The target is protein yippee-like from Sporadotrichida.

Target sequence: MGFLHLEYSEGVDAVYVCKNCNTHLTTPYDIVSRTFHGKTGKAYLFSNVMNVQTGPAEDKHLSTGLHQVRDIYCKQCLQVVGWTYDLAYVESEKYKEGKSVIEKFYIKKKYVNTYTTTKDEKNLQSQHNTSQMSISTAGISARSTILRSTT

Starting binder sequence: NRRRRRELRDMFQFIINILRRIIRRARRMARNGASAEDERRFRREMRLFRKFMRIFMELLASQ

A model of the two together, with the target as the first chain:
């Protein structure tokens, strides 16, 4: 009896997409902080977002002081999903500048399979076989989780 | 400059997308009658169109 060789379908990267239209907006890898809040509830601060259009700049007195922010809209379906920080006038808040908040209410996590499982891929790169398979390292997003409650 | 032109181009494309959605919705409403939801979405789309047109025109005028 021959040995059964299995491909692993393992290691999933995830993306955050607009809940209404599935447009890719950001990734869990881009999370800077999970402790933000907006009108709809819990929100995350992201170092990078895509496929959004910014609205007008507005000065706002947020819970942590005066900021200049812009609403961000999904480019595809026009849903406002959060805001981006242009300026933080309080020095301790300047880490937010250039970053964006998206409220969890407007997004969903979508998993993308980054593995192909083959029967010969226990060592993950030990066999180069083009007949049906390849193997890749699992894409596990590293998270930097800093618990701060802010806006 | 190149960054300013990109921002204007992106905003223009966003405005065109809003307009396309307004037209598509108006055609559906004409064919099938307008629901309360259709009217609500149409009003929102029109508000967004006016908002971004104003911003766009102000940016052009400040050139």
């Amino acid at each position: 009896m021959g040995f059964l060789h299995l491909e692993y379908s393992e290691g999933v990267d995830a993306v955050y997409v607009c809940k209404n239209c599935n447009t890719h907006l950001t990734t869990p890898y881009d999370i800077v902080s999970r402790t933000f809040h907006g009108k709809t509830g819990k929100a995350y601060l992201f170092s990078n977002v895509m496929n959004v259009q910014t609205g007008p700049a507005e000065d706002k007195h947020l819970s942590t002081g005066l900021h200049q922010v812009r609403d961000i809209y999904c480019k595809q379906c026009l849903q406002v999903v959060g805001w981006t920080y242009d300026l933080a006038y309080v020095e301790s808040e300047k880490y937010k500048e250039g970053k964006s908040v998206i409220e969890k209410f407007y997004i969903k996590k979508k998993y993308v399979n980054t593995y192909t499982t083959t029967k010969d891929e226990k060592n993950l790169q030990s066999q180069h076989n083009t007949s049906q398979m390849s193997i890749s390292t699992a894409g596990i997003s590293a998270r930097s989780t800093i618990l701060r409650s802010t806006t | 400059n190149r960054r300013r032109r990109r921002e204007l181009r992106d905003m223009f494309q966003f405005i065109i997308n809003i307009l396309r959605r307004i037209i598509r919705r108006a055609r559906r409403m004409a064919r099938n009658g307008a629901s309360a939801e259709d009217e609500r979405r149409f009003r929102r789309e029109m508000r967004l169109f006016r908002k971004f047109m104003r911003i766009f025109m102000e940016l052009l005028a400040s050139q």

Every structure and every binding effect described here comes from computation, a model's prediction and not a laboratory finding.

## Round 1: F52M

Take binder residue Phe52, in the second helix, and make it methionine. Would you label the variant a gain, a loss or neutral for binding? The prediction is a loss, and a large one, so the starting design remains the running best. Phe52 lies against the target's Gln53, Thr54, Gly55 and Tyr73. Met52 touches only Pro56, and the whole binder settles differently: Phe14 loses Lys75 and Leu78, and two new hydrogen bonds, from Glu7 and Arg21, don't make up for it. Methionine is nonpolar too, but it has no aromatic ring, which may be what this patch misses.

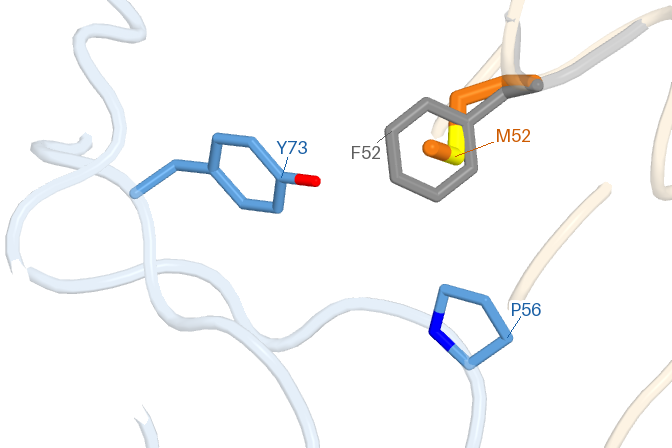
F52M beside the target's Pro56 and Tyr73, with the old side chain in gray, the new one in orange and the target in blue. The close-ups each come from a single predicted structure, whose polar contacts are dashed; only those that persist from model to model count as bonds in the text.

## Round 2: F52T

The same position of the starting design now becomes threonine. Upgrade or downgrade? A steep downgrade, by prediction, and the running best stands. Phe52 covers Gln53, Thr54, Gly55 and Tyr73 on the target; with Thr52 the model finds no placement it can trust, so there are no new contacts to read. Threonine is small and partly polar, and probably can't fill the space a phenylalanine ring leaves.

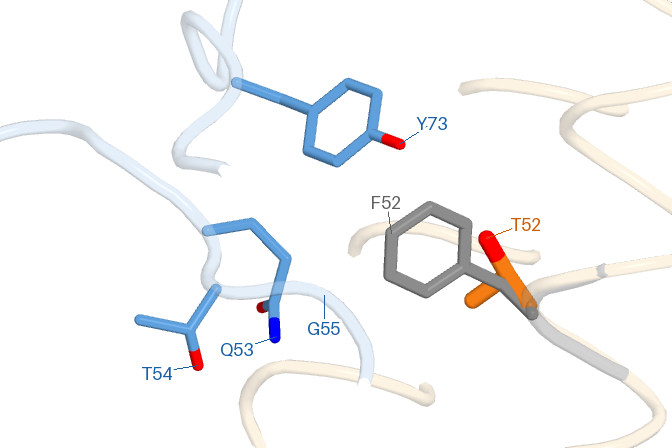
F52T laid onto the earlier pose, near the target's Gln53, Thr54, Gly55 and Tyr73.

## Round 3: F52W

If an aromatic ring matters, what about a bigger one? Put tryptophan at binder position 52 and rank the variant against the running best. It is predicted to land far below, and the starting design is kept. Trp52 does find partners, lying against the target's Pro56 and Glu58 and hydrogen bonding to Tyr73. But the binder shifts to make this possible: Phe14 trades Lys75 and Leu78 for Gly55 and Pro56, and Asn17 loses its hydrogen bond to the backbone of Lys75. Tryptophan's extra bulk is a likely reason the old fit can't survive.

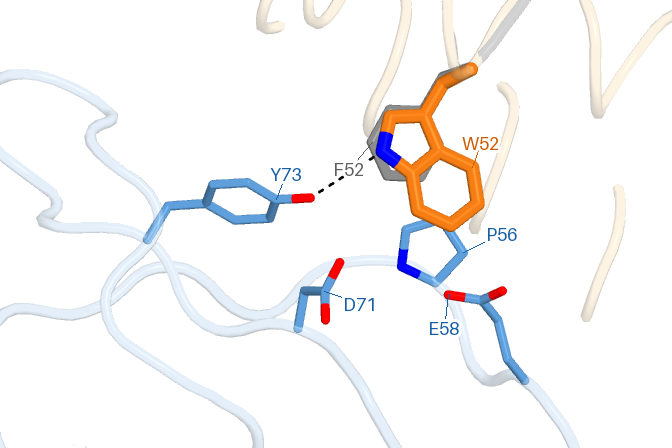
F52W with the target's Pro56, Glu58, Asp71 and Tyr73.

## Round 4: R21H

Move to the first helix, where the binder's Arg21 rests against the target's Cys77 and Leu78. Does swapping it for histidine cost us anything in binding? No: the model expects binding to improve, and R21H becomes the running best. His21 keeps both of those contacts and adds a hydrogen bond to the backbone of Gln76. The shorter, still polar side chain seems to suit this loop better than the long arginine.

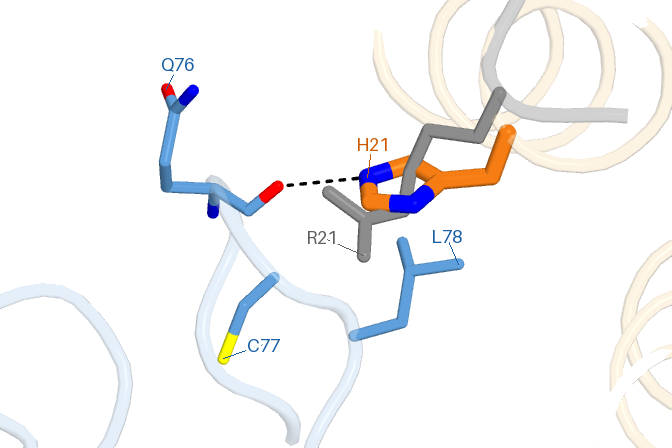
R21H beside the target's Gln76, Cys77 and Leu78.

## Round 5: D10K

With R21H in place, reverse a charge: binder residue Asp10, in the first helix, becomes lysine. Which way does affinity for the target move? Sharply downward, the model predicts, so the mutation is dropped. The contacts change little. Asp10 only grazes the target's Gln53 and Lys75, and Lys10 only grazes Gln53. The plausible reason is charge: a negative residue sits comfortably near the target's Lys75, while a second positive one would be repelled. That is an inference, since the contacts alone don't account for so large a drop.

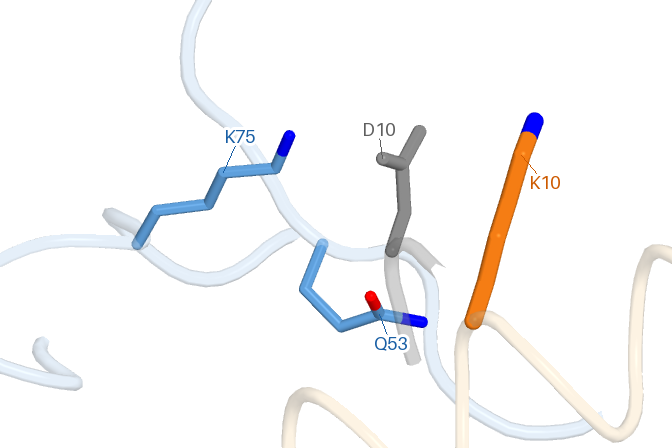
D10K near the target's Gln53 and Lys75.

## Round 6: F52P

Back to position 52 on the binder, now with proline on the running best. Is this predicted to be the better binder? No, it is predicted to be much worse, and the running best is unchanged. Phe52's contacts with the target's Gln53, Thr54, Gly55 and Tyr73 have no reliable replacement, because the model can't place the variant with confidence. Proline brings no aromatic ring, and it also tends to disrupt a helix, so either effect could be at work.

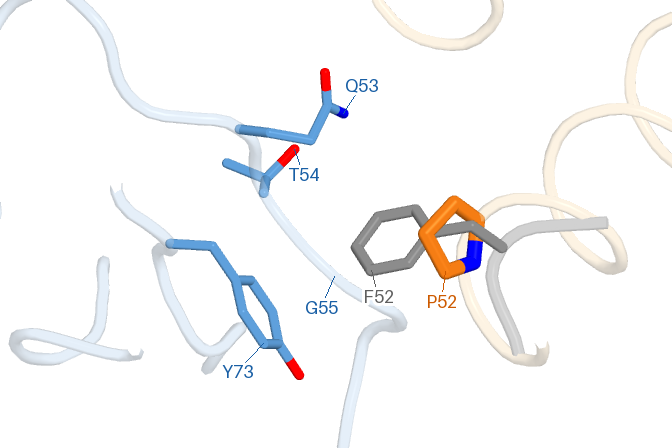
F52P laid onto the earlier pose, near the target's Gln53, Thr54, Gly55 and Tyr73.

## Round 7: I55P

Try proline one turn further along the second helix, replacing the binder's Ile55, which sits against the target's Pro56. Gain, loss or neutral? A loss, according to the model, though a less severe one than at position 52; the running best stays. Pro55 makes only slight contact with Pro56, and elsewhere Arg44 loses its hydrogen bond to the backbone of Leu78. Proline's poor fit within a helix may explain both the weaker local contact and the change further away.

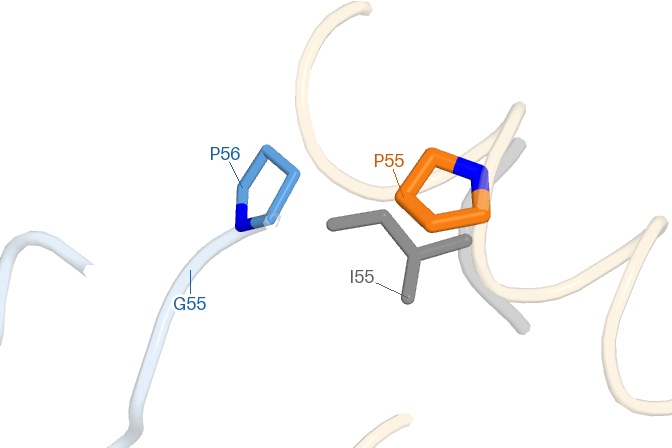
I55P beside the target's Gly55 and Pro56.

## Round 8: F52H

Histidine helps at position 21. At binder position 52, does it make an upgrade or a downgrade? A downgrade, predicted to be large, and the mutation isn't carried forward. His52 still lies against the target's Tyr73 but loses Gln53, Thr54 and Gly55. The binder shifts as well, with Phe14 leaving Lys75 and Asn17 giving up its hydrogen bond to the backbone of Gln76. Histidine has a ring, but a smaller and more polar one than phenylalanine's, which probably suits this patch less well.

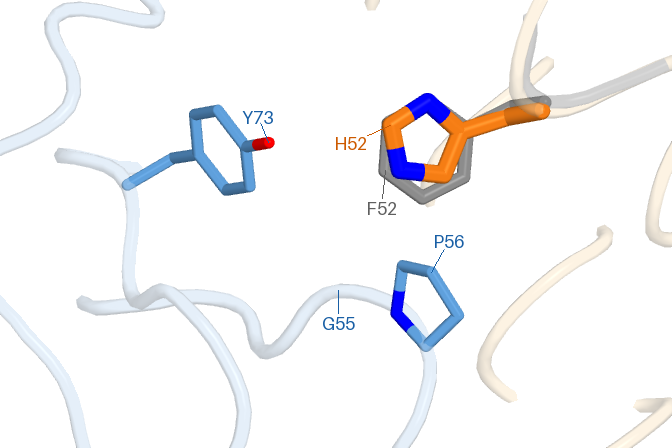
F52H with the target's Gly55, Pro56 and Tyr73.

## Round 9: F52W

Tryptophan at position 52 gets a second look, this time with His21 in the binder. Does the new background change where it ranks against the running best? The model still puts it far below, and the running best holds. Here Trp52 makes only a light contact with the target's Tyr73, less than it manages in the starting design. The two poses differ, yet both rank poorly, which fits the idea that the larger ring is too bulky for the place Phe52 occupies.

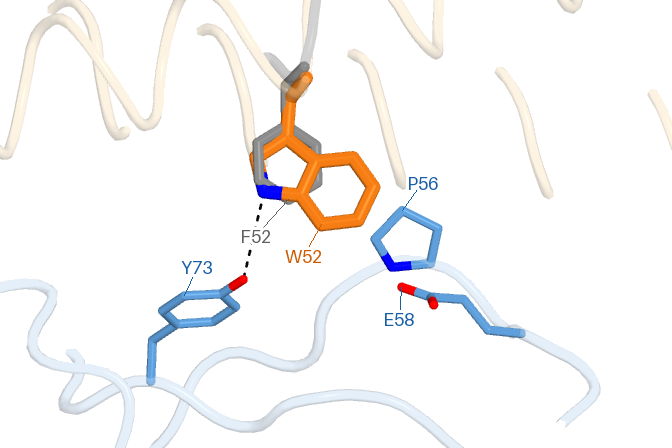
F52W on the R21H background, with the target's Pro56, Glu58 and Tyr73.

## Round 10: R44K

The binder's Arg44, in the second helix, hydrogen bonds to the backbone of the target's Leu78. Does replacing it with lysine, which carries the same charge, cost us anything? Yes, a great deal of binding by the model's estimate, so Arg44 stays. Lys44 loses that hydrogen bond and just brushes Gln79, while Asn17 loses its own bond to the backbone of Gln76. Positive charge alone doesn't seem to be enough here; the hydrogen bond to Leu78 appears to matter more.

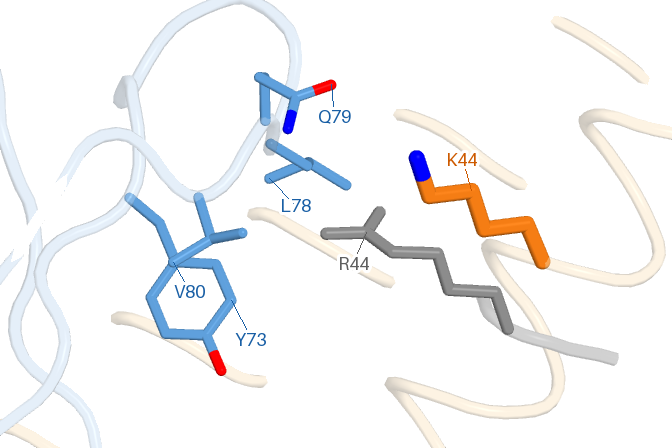
R44K near the target's Tyr73, Leu78, Gln79 and Val80.

## Round 11: K51L

Now the binder's Lys51, in the second helix, which hydrogen bonds to the target's Tyr73. Make it leucine, and which direction does affinity move? Upward, the model predicts, and K51L joins R21H in the running best. The hydrogen bond to Tyr73 is gone, and Leu51 lies against Pro56 instead. A nonpolar side chain beside a nonpolar proline is a sensible match, and here it seems to be worth more than the polar contact it replaces.

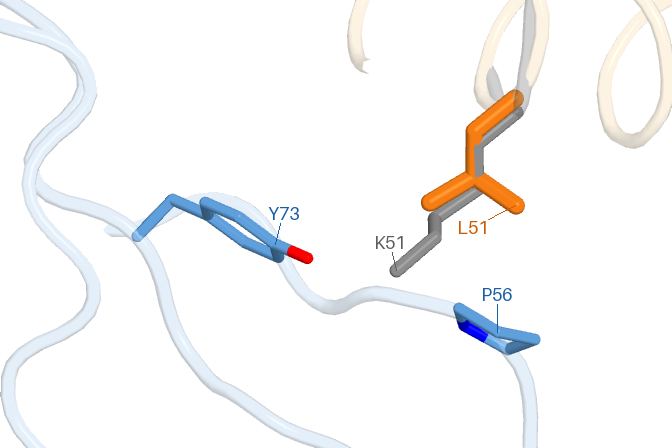
K51L with the target's Pro56 and Tyr73.

## Round 12: R44Y

Position 44 again, with tyrosine in place of the binder's arginine. Is this variant predicted to be the better binder? No, it is predicted to be comparable, and the running best keeps Arg44. Tyr44 retains the hydrogen bond to the backbone of the target's Leu78, adds one to the backbone of Val80 and rests against Leu78. Unlike lysine, it holds on to the Leu78 bond, which may be why binding is maintained. Why the added contacts bring no gain isn't clear from the structure.

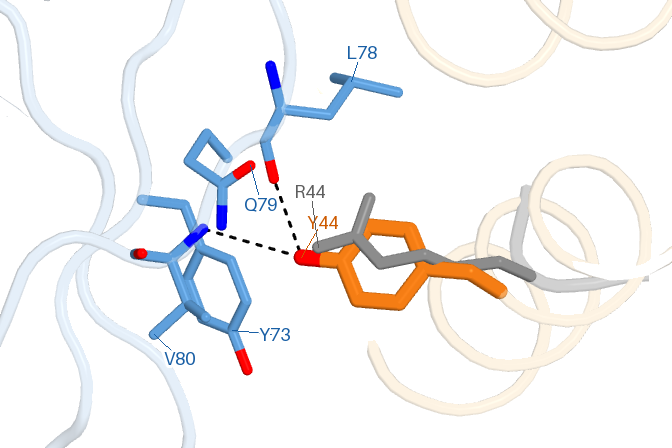
R44Y beside the target's Tyr73, Leu78, Gln79 and Val80.

## Round 13: F14K

In the first helix, the binder's Phe14 sits against the target's Gln53, Tyr73, Lys75 and Leu78. Change it to lysine: gain, loss or neutral? A heavy loss, by prediction, and the mutation is left behind. The model offers no dependable pose for Lys14, so its contacts can't be described. Still, a charged side chain is a poor substitute for a nonpolar ring in this spot, and it would probably be repelled by the target's own Lys75.

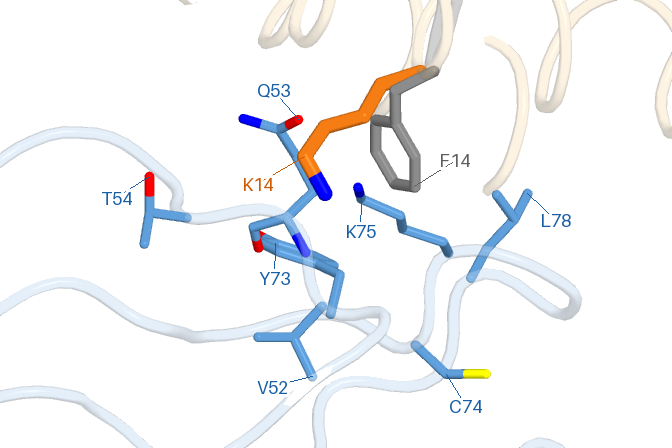
F14K laid onto the earlier pose, near the target's Val52, Gln53, Thr54, Tyr73, Cys74, Lys75 and Leu78.

## Round 14: E7D

Near the start of the first helix, the binder's Glu7 has no lasting contact with the target. Is shortening it to aspartate an upgrade or a downgrade? Neither; the model calls it a sideways move, and the running best is unchanged. Asp7 makes no steady contact either. The charge is the same and only the length differs, so a flat result is unsurprising.

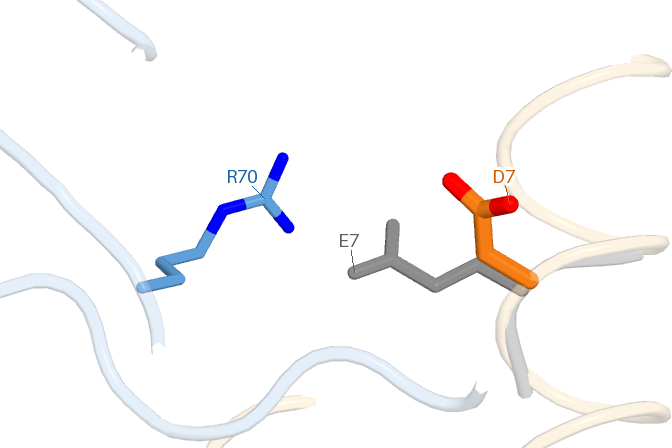
E7D with the target's Arg70.

## Round 15: I55L

Ile55 on the binder returns, this time exchanged for leucine. How should the variant rank against the running best? About level, the model predicts, so Ile55 is kept. Leu55 still lies against the target's Pro56 and also reaches Gly55. The two side chains are equally nonpolar and similar in size, so either probably serves beside the proline.

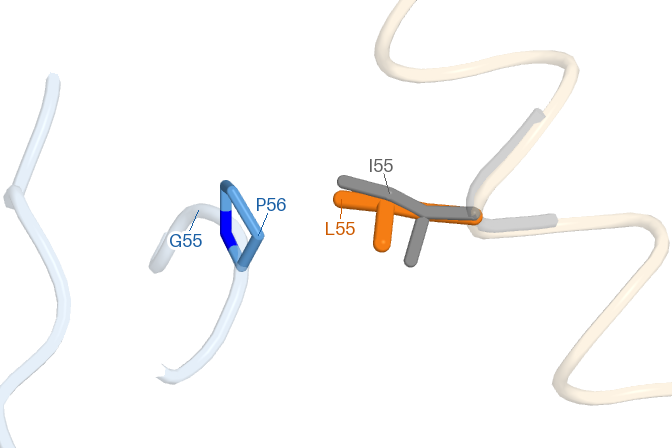
I55L beside the target's Gly55 and Pro56.

## Round 16: F14M

Finally for position 14, methionine keeps the binder's side chain nonpolar but removes the ring. Does that cost us anything? Yes, a large loss of predicted binding, and Phe14 stays. Met14 holds the target's Gln53, Tyr73 and Leu78 but drops Lys75, and the pose shifts. Asp10 gains a salt bridge with Arg70, yet Leu51 loses Pro56, Phe52 loses Gln53, and Asn17 loses its hydrogen bond to the backbone of Gln76. The aromatic ring seems to matter here, beyond simply being nonpolar.

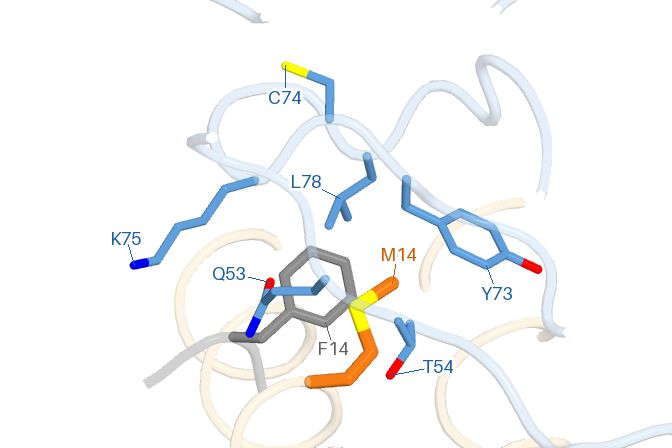
F14M with the target's Gln53, Thr54, Tyr73, Cys74, Lys75 and Leu78.

## Where the design ends up

The overall best is the starting design with R21H + K51L, predicted to bind far better than the start.

Final binder sequence: NRRRRRELRDMFQFIINILRHIIRRARRMARNGASAEDERRFRREMRLFRLFMRIFMELLASQ

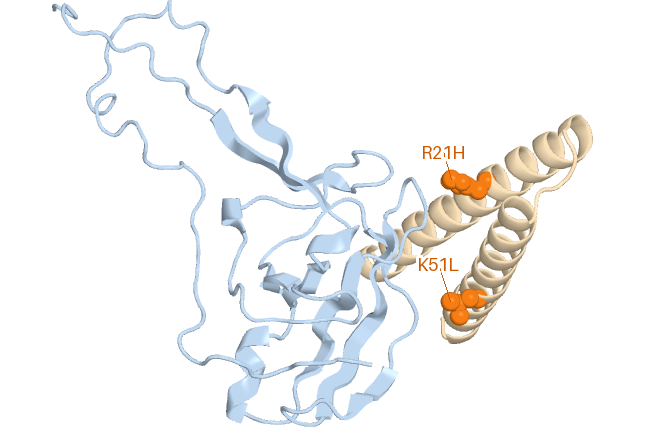
The whole final complex, with the target in pale blue, the binder in pale orange and the side chains that differ from the start as orange spheres.

## What this target wants from a binder

The predictions favor two phenylalanines at the heart of the interface. Phe52 covers the target's Gln53, Thr54, Gly55 and Tyr73, and methionine, threonine, tryptophan, proline and histidine all fall far short there. Phe14 covers Gln53, Tyr73, Lys75 and Leu78, and neither lysine nor methionine replaces it. Keep both.

Around Pro56, they favor nonpolar side chains: leucine over lysine at 51, and isoleucine or leucine at 55, but not proline.

Along the loop from Gln76 to Val80, they favor side chains that hydrogen bond to the target's backbone. Histidine beats arginine at 21. At 44, arginine and tyrosine both keep the bond to Leu78 and rank alike, while lysine loses it and falls far behind.

Near the target's Lys75, avoid adding positive charge: lysine does badly at both 10 and 14, though at 14 the lost ring may be to blame as well. Position 7 appears indifferent to the choice between glutamate and aspartate. Asn17, Ile18 and Leu48 also touch the target in the final model, but no mutation tests them, so keeping them is a cautious choice, not a demonstrated need.